# Fitting a nanobody to a basic patch on a DUF2188 protein

The site on this bacterial DUF2188 domain-containing protein poses a mixed chemical problem. A helix presents Lys44, Arg45 and Arg52 alongside Leu41, while a neighbouring strand runs from Val33 to Gly36, just beyond Arg31. A binder must accommodate positive charges, greasy surfaces and backbone hydrogen-bonding groups within one footprint.

Target sequence: MPAQERPKLKVYEVAPDPKGGWRGAALGSSRAVAKGATKELVVKRTISAAKRQPAASVRIKGRDGRVQEERTYPRRADPSSSSR

Starting nanobody: QVQLQESGGGLVQAGGSLRLSCAASGRTDDIAITGWFRQAPGKEREFVAAIDDLEGRTKYVDSVKGRFTISRDNSKNTVYLEMNSLKPEDTAVYYCGASRIFDEDYPGPKAYDYWGQGTQVTVSS

The two are predicted to dock like this:
Amino acid sequence: MPAQERPKLKVYEVAPDPKGGWRGAALGSSRAVAKGATKELVVKRTISAAKRQPAASVRIKGRDGRVQEERTYPRRADPSSSSR
Amino acid sequence: QVQLQESGGGLVQAGGSLRLSCAASGRTDDIAITGWFRQAPGKEREFVAAIDDLEGRTKYVDSVKGRFTISRDNSKNTVYLEMNSLKPEDTAVYYCGASRIFDEDYPGPKAYDYWGQGTQVTVSS
């Protein structure tokens, strides 16, 4: 049988918040999934939200707006594989 | 789907103590914050205390600081509110709520996705 397409990857972003501090949210969503004073706190919370999805990634930006890191979840479902 | 069930309410004399429990079941990994709110007759539901699911950071309304303690037992998916030095003005229905969204400011009730049915606390003079 041909391989099925993998579920769409839900992408989250952690970035500086215009109101101060840091904000994590799914791309295309107006609602944050995490807000806080430090990048580390918001990254941790955004990863927690991302892990609840069938497939997700978290883009972590620096204060200059450039993506510094991207993490994909779940880790057991390596990005190139369907469930084995 | 998260279900929350409060317990531990009752009648107590002023100066007394009660411990409320909020037991969570279902998709408890969806919970970022658990909070306690209370509502006295004729008043709006007000924030009492909250705790986050990862680091156990807490927040209290000023009127309960030093008297109430919120804590969490992750092994039982249960959040507690230990209430000491109770006053008649603490009389209310106490509700636990859970939010899927972490906000460091621990916002008011509209940010909470799941609610219990409430437990009555009555403090007599």

Numbering is sequential along each chain and follows no antibody scheme. Initially, the nanobody's CDR1 and CDR2 loops face the target helix, and CDR3 lies along the strand. All structures here are modelled, so every effect on binding is a prediction. Each variant is compared with the parent sequence, the best design up to that point.

## Arg27 to Lys, Leu54 to Gly, Phe102 to Ile

This variant is predicted to destabilize the complex greatly, and it has no reliable pose. In the parent sequence, Leu54 rests against target Lys44 and Arg45, while Phe102 covers target Ala34, Leu41 and Arg45. Shrinking these side chains probably costs more than changing Arg27, which makes no lasting contact.

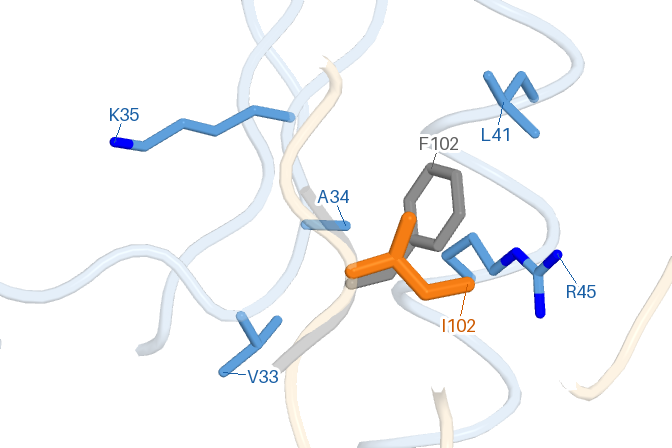
Phe102 to Ile, overlaid on the parent pose near target Ala34, Leu41 and Arg45, with the old side chain gray, the new orange and target residues blue. Only one of the repeated predictions is pictured each time, with dashes for its possible hydrogen bonds; the text counts only contacts that most of the models share.

## Asp53 to Val, Asp113 to Glu

Predicted affinity decreases with this pair. Valine cannot keep the salt bridge from Asp53 to target Arg45, and Asp113 only grazes target Arg31 beforehand. With no dependable pose, the cause remains open.

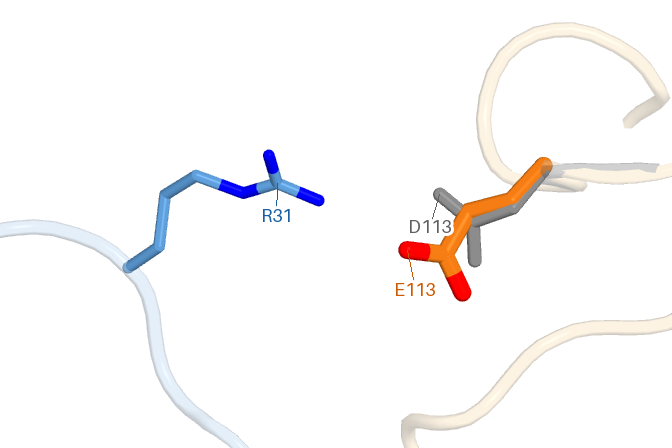
Asp113 to Glu, overlaid on the parent pose beside target Arg31.

## Phe102 to Val, Asp103 to Pro

Together these substitutions sharply decrease predicted affinity, leaving the pose uncertain. The Phe102 backbone normally hydrogen-bonds to that of target Val33 and Lys35. An adjacent proline could distort this pairing, while valine offers less surface than the ring.

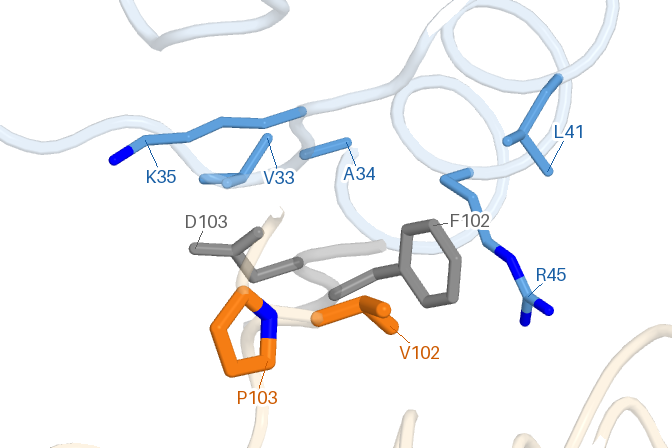
Phe102 to Val and Asp103 to Pro, overlaid on the parent pose along target Val33 to Lys35.

## Asp29 to Arg, Ile101 to Leu

The pair is predicted to stabilize the complex, and this variant becomes the parent sequence. Position 29 keeps its hydrogen bond to the backbone-contacted target Arg52 despite the charge reversal. Leu101 shifts the packing from target Arg31 and Val33 to Ala32, Val33 and Ala34. A closer fit to the strand may help, although neither substitution is isolated.

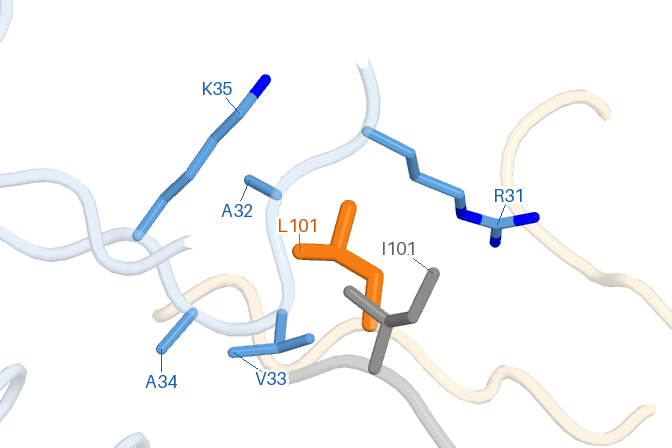
Ile101 to Leu beside target Arg31 to Lys35.

## Glu55 to Asp, Ser99 to Lys, Arg100 to Tyr

Here predicted affinity decreases. Glu55 forms salt bridges with target Lys44 and Arg45, which the shorter aspartate loses. Tyr100 replaces a like-charge encounter with packing against target Arg31 and Val33, and position 99 stays out of contact. Glu104 also loses its backbone bond to target Lys35, so the losses apparently outweigh the new packing.

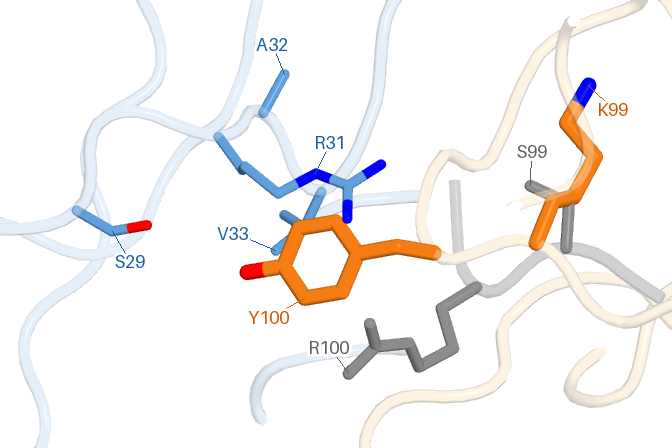
Arg100 to Tyr and Ser99 to Lys near target Arg31 and Val33.

## Leu101 to Asp, Glu104 to His

A large destabilization is predicted, with no trustworthy pose. Aspartate puts a charge where leucine meets small hydrophobic target residues. Histidine replaces a glutamate that bonds to the backbone of target Lys35 and Ala37 and leans on Leu41. Either could disrupt the fit.

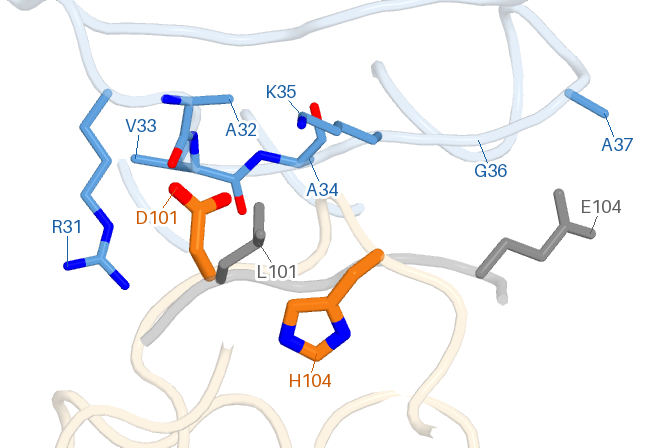
Leu101 to Asp and Glu104 to His, overlaid on the parent pose along target Arg31 to Ala37.

## Asp30 to Thr, Leu101 to Val, Asp103 to Tyr

Predicted affinity increases greatly, and all three substitutions enter the parent sequence. Val101 settles against target Arg31 and Ala32. Tyr103 lies on target Lys35, as the aspartate does, but a ring may cover the lysine's hydrocarbon stem better. Position 30 still only brushes target Arg52. Nearby, Glu104 gains hydrogen bonds to target Thr38, suggesting that the whole loop seats better.

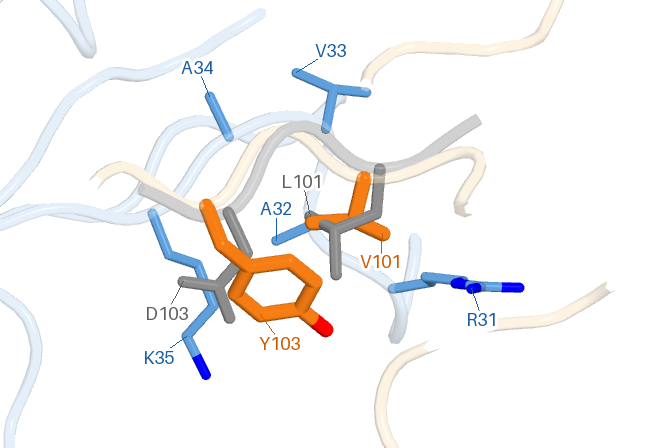
Leu101 to Val and Asp103 to Tyr along target Arg31 to Lys35.

## Leu54 to Glu, Phe102 to Asn

This variant is predicted to destabilize the complex severely, and its pose is unreliable. Glutamate might seem suited to target Lys44 and Arg45, but their long stems also offer nonpolar surface. Making both binder residues polar plausibly sacrifices that packing.

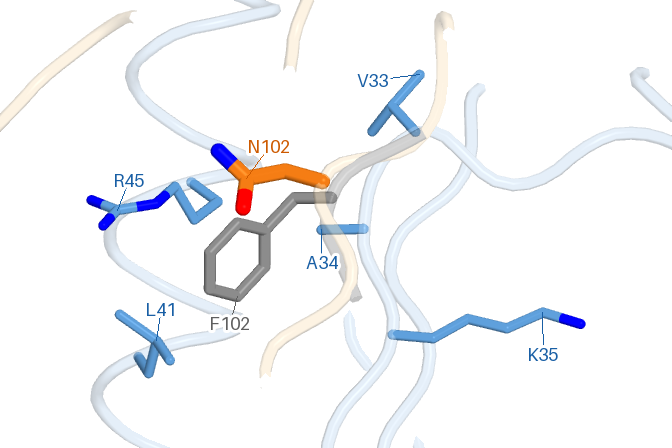
Phe102 to Asn near target Ala34, Leu41 and Arg45.

## Arg29 to Leu

Predicted affinity is essentially unchanged, so Arg29 stays. Leucine loses the backbone hydrogen bond with target Arg52 but also removes a nearby like charge. These effects may cancel, or both may be minor.

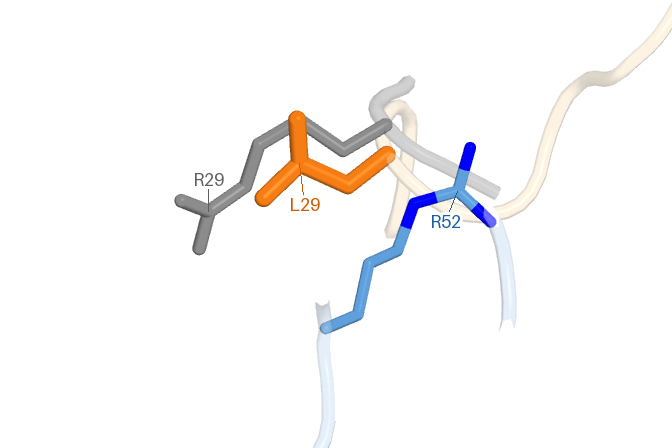
Arg29 to Leu beside target Arg52.

## Leu54 to Ala, Phe102 to Tyr, Tyr103 to Trp

The combination brings a large decrease in predicted affinity. Both new aromatic residues keep their predecessors' contacts, whereas Ala54 leaves target Lys44 and hardly reaches Arg45. Packing on target Arg31 also passes from Val101 to Arg100. Lost helix coverage is the most visible explanation, though the larger rings may contribute.

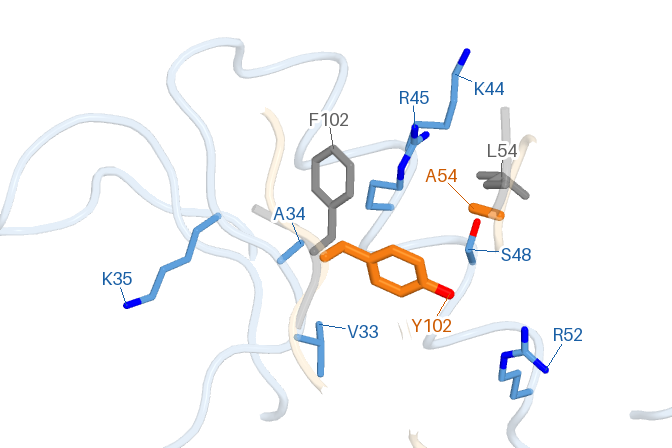
Phe102 to Tyr and Leu54 to Ala with target Val33 to Lys35, Lys44 and Arg45.

## Asp53 to Gln

This substitution is predicted to leave stability about the same and is not retained. The salt bridge to target Arg45 disappears without a replacement, so it seems dispensable, perhaps because other binder acids lie near that arginine.

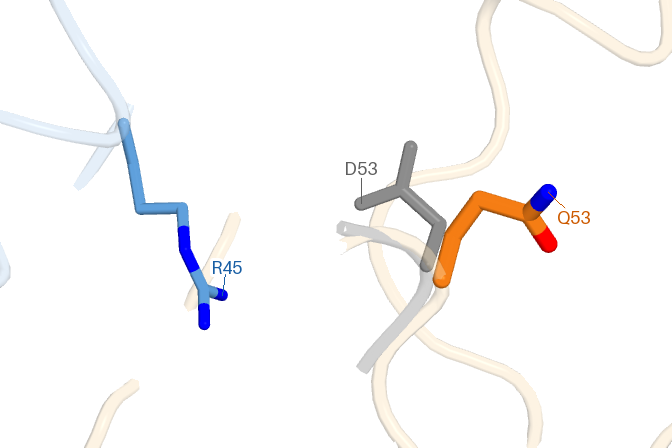
Asp53 to Gln near target Arg45.

## Arg29 to Gly, Leu54 to Ile, Tyr103 to His

With these three, predicted affinity decreases. Gly29 preserves the backbone bond with target Arg52. Ile54, however, leaves target Lys44 and Arg45 and merely skims Ser48 and Arg52, while His103 scarcely meets target Lys35. Isoleucine is as greasy as leucine, so shape may matter at position 54.

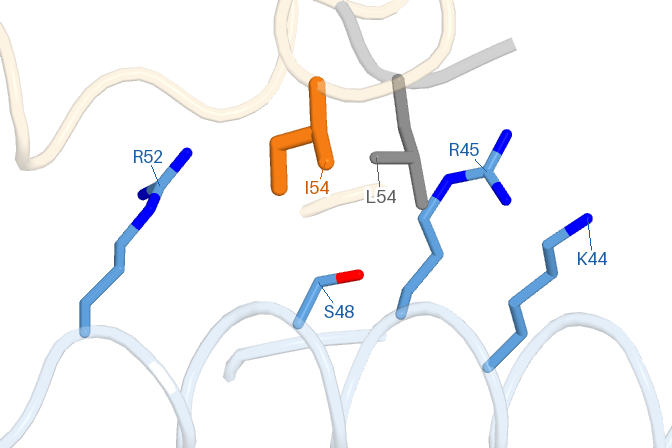
Leu54 to Ile among target Lys44, Arg45, Ser48 and Arg52.

## Asp53 to Tyr

Tyrosine is predicted to stabilize the complex and joins the parent sequence. It gives up the salt bridge to target Arg45 and makes no lasting contact itself. Its neighbours gain packing instead, Leu54 on target Ser48 and Glu55 on Arg45. Since glutamine brings no benefit, the ring probably acts indirectly by shaping CDR2.

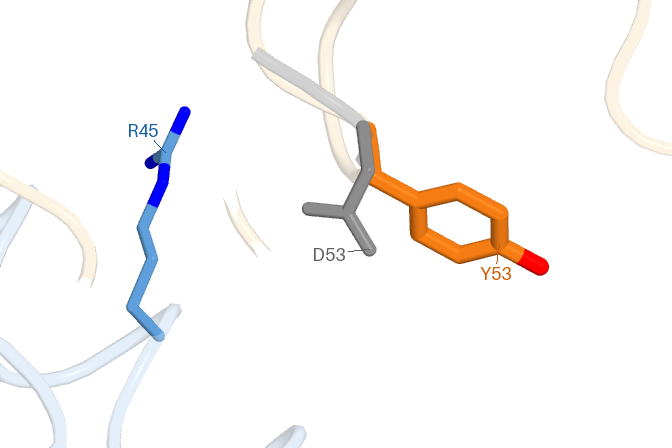
Asp53 to Tyr near target Arg45.

## Glu55 to Ser

This single substitution greatly decreases predicted affinity. Serine loses the salt bridges and packing with target Lys44 and Arg45. Leu54 also slips off target Lys44 and Ser48, and Arg57 off Leu41. Taken with the aspartate variant, this suggests that both charge and reach are needed to anchor the loop.

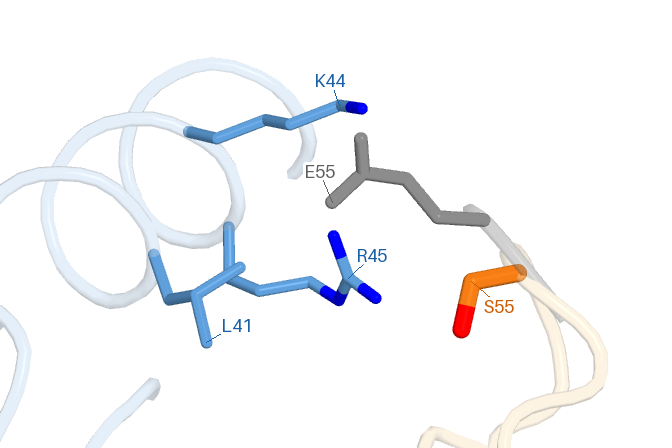
Glu55 to Ser near target Leu41, Lys44 and Arg45.

## Val101 to Trp

Tryptophan is predicted to destabilize the complex strongly, and no convincing pose emerges. Valine fits against target Arg31 and Ala32, where a bulky indole probably lacks room.

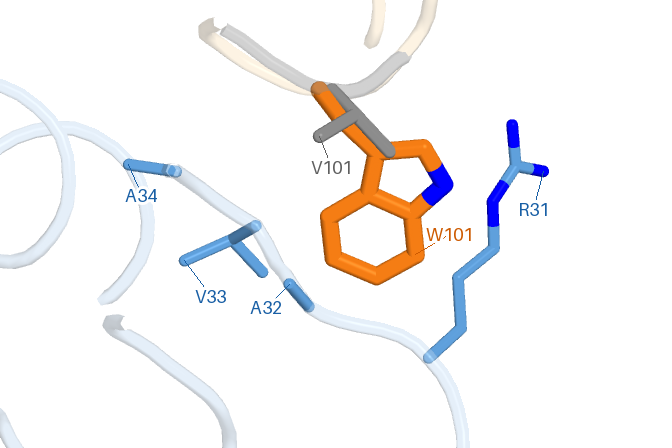
Val101 to Trp, overlaid on the parent pose beside target Arg31 to Ala34.

## Leu54 to Gln, Glu55 to Arg, Arg57 to Gly

Predicted affinity decreases steeply. Gln54 keeps only the packing on target Arg45, and Gly57 loses the contact with target Leu41. Arg55 still touches target Lys44 but sets a positive charge beside it in place of the salt bridges, a likely penalty.

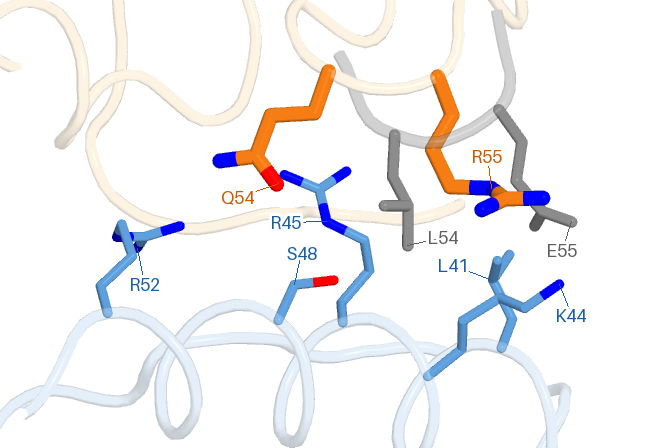
Leu54 to Gln and Glu55 to Arg facing target Leu41, Lys44 and Arg45.

## Leu54 to Phe, Phe102 to Tyr

This pair is predicted to destabilize the complex greatly, with the pose left in doubt. Both original residues press on target Arg45, so enlarging them may crowd it. Tyr102 has now appeared in two poor variants, but never alone.

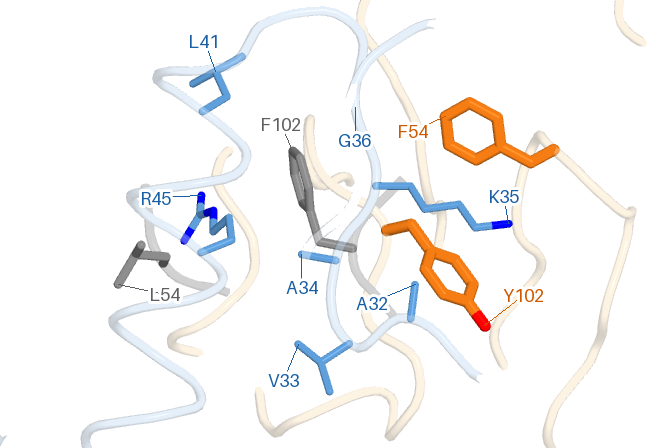
Phe102 to Tyr and Leu54 to Phe near target Ala34, Leu41 and Arg45.

## Arg57 to Lys, Val101 to Leu, Tyr103 to Phe

These substitutions produce a large decrease in predicted affinity and no reliable pose. The original residues touch target Leu41, Arg31 with Ala32, and Lys35, respectively. Each change is conservative, and Leu101 is tolerated in an earlier parent sequence, so the contacts do not explain the loss.

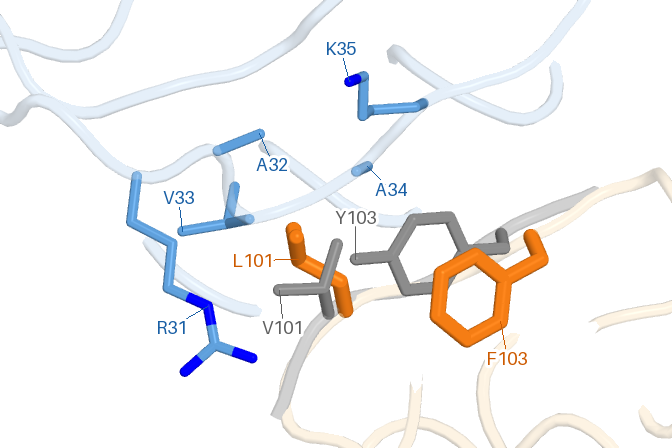
Val101 to Leu and Tyr103 to Phe, overlaid on the parent pose along target Arg31 to Lys35.

## What this target wants from a binder

The best design is the Asp53 to Tyr variant, which also carries Arg29, Thr30, Val101 and Tyr103. Its predicted affinity is far above the starting nanobody's, and its interface is modelled with confidence.

Final sequence: QVQLQESGGGLVQAGGSLRLSCAASGRTRTIAITGWFRQAPGKEREFVAAIDYLEGRTKYVDSVKGRFTISRDNSKNTVYLEMNSLKPEDTAVYYCGASRVFYEDYPGPKAYDYWGQGTQVTVSS

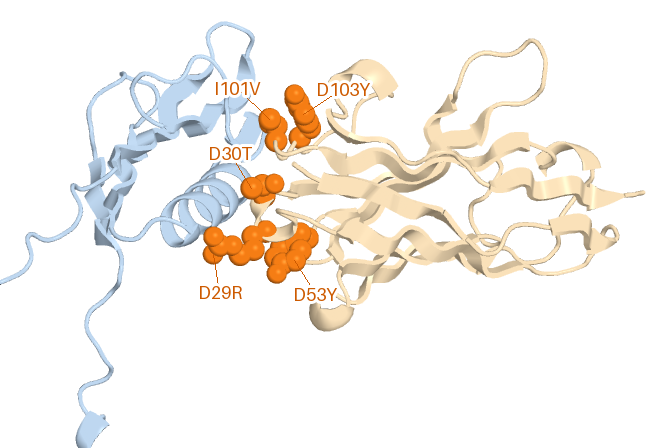
The final complex, with the target pale blue, the binder pale orange and side chains that differ from the start shown as orange spheres.

At the target helix, the predictions favor a long acidic side chain at binder position 55 to reach Lys44 and Arg45, with Leu54 packing alongside. Binder Asp52 adds a salt bridge to target Arg45 but is never varied. Tyrosine is preferred at 53, apparently for its effect on the loop, while position 29 seems tolerant.

At the target strand, the predictions favor a compact aliphatic residue at binder position 101, Phe102 pairing with the backbone and packing toward the helix, Tyr103 over target Lys35, and Glu104 bonding to target Ala37 and Thr38. Every variant that replaces Leu54 or Phe102 fares worse, though always with other substitutions present.

The predictions argue against shortening or reversing the charge at 55, and against bulk or charge at 101. Even on this basic surface, they favor well-placed acids and close packing over simply adding negative charge.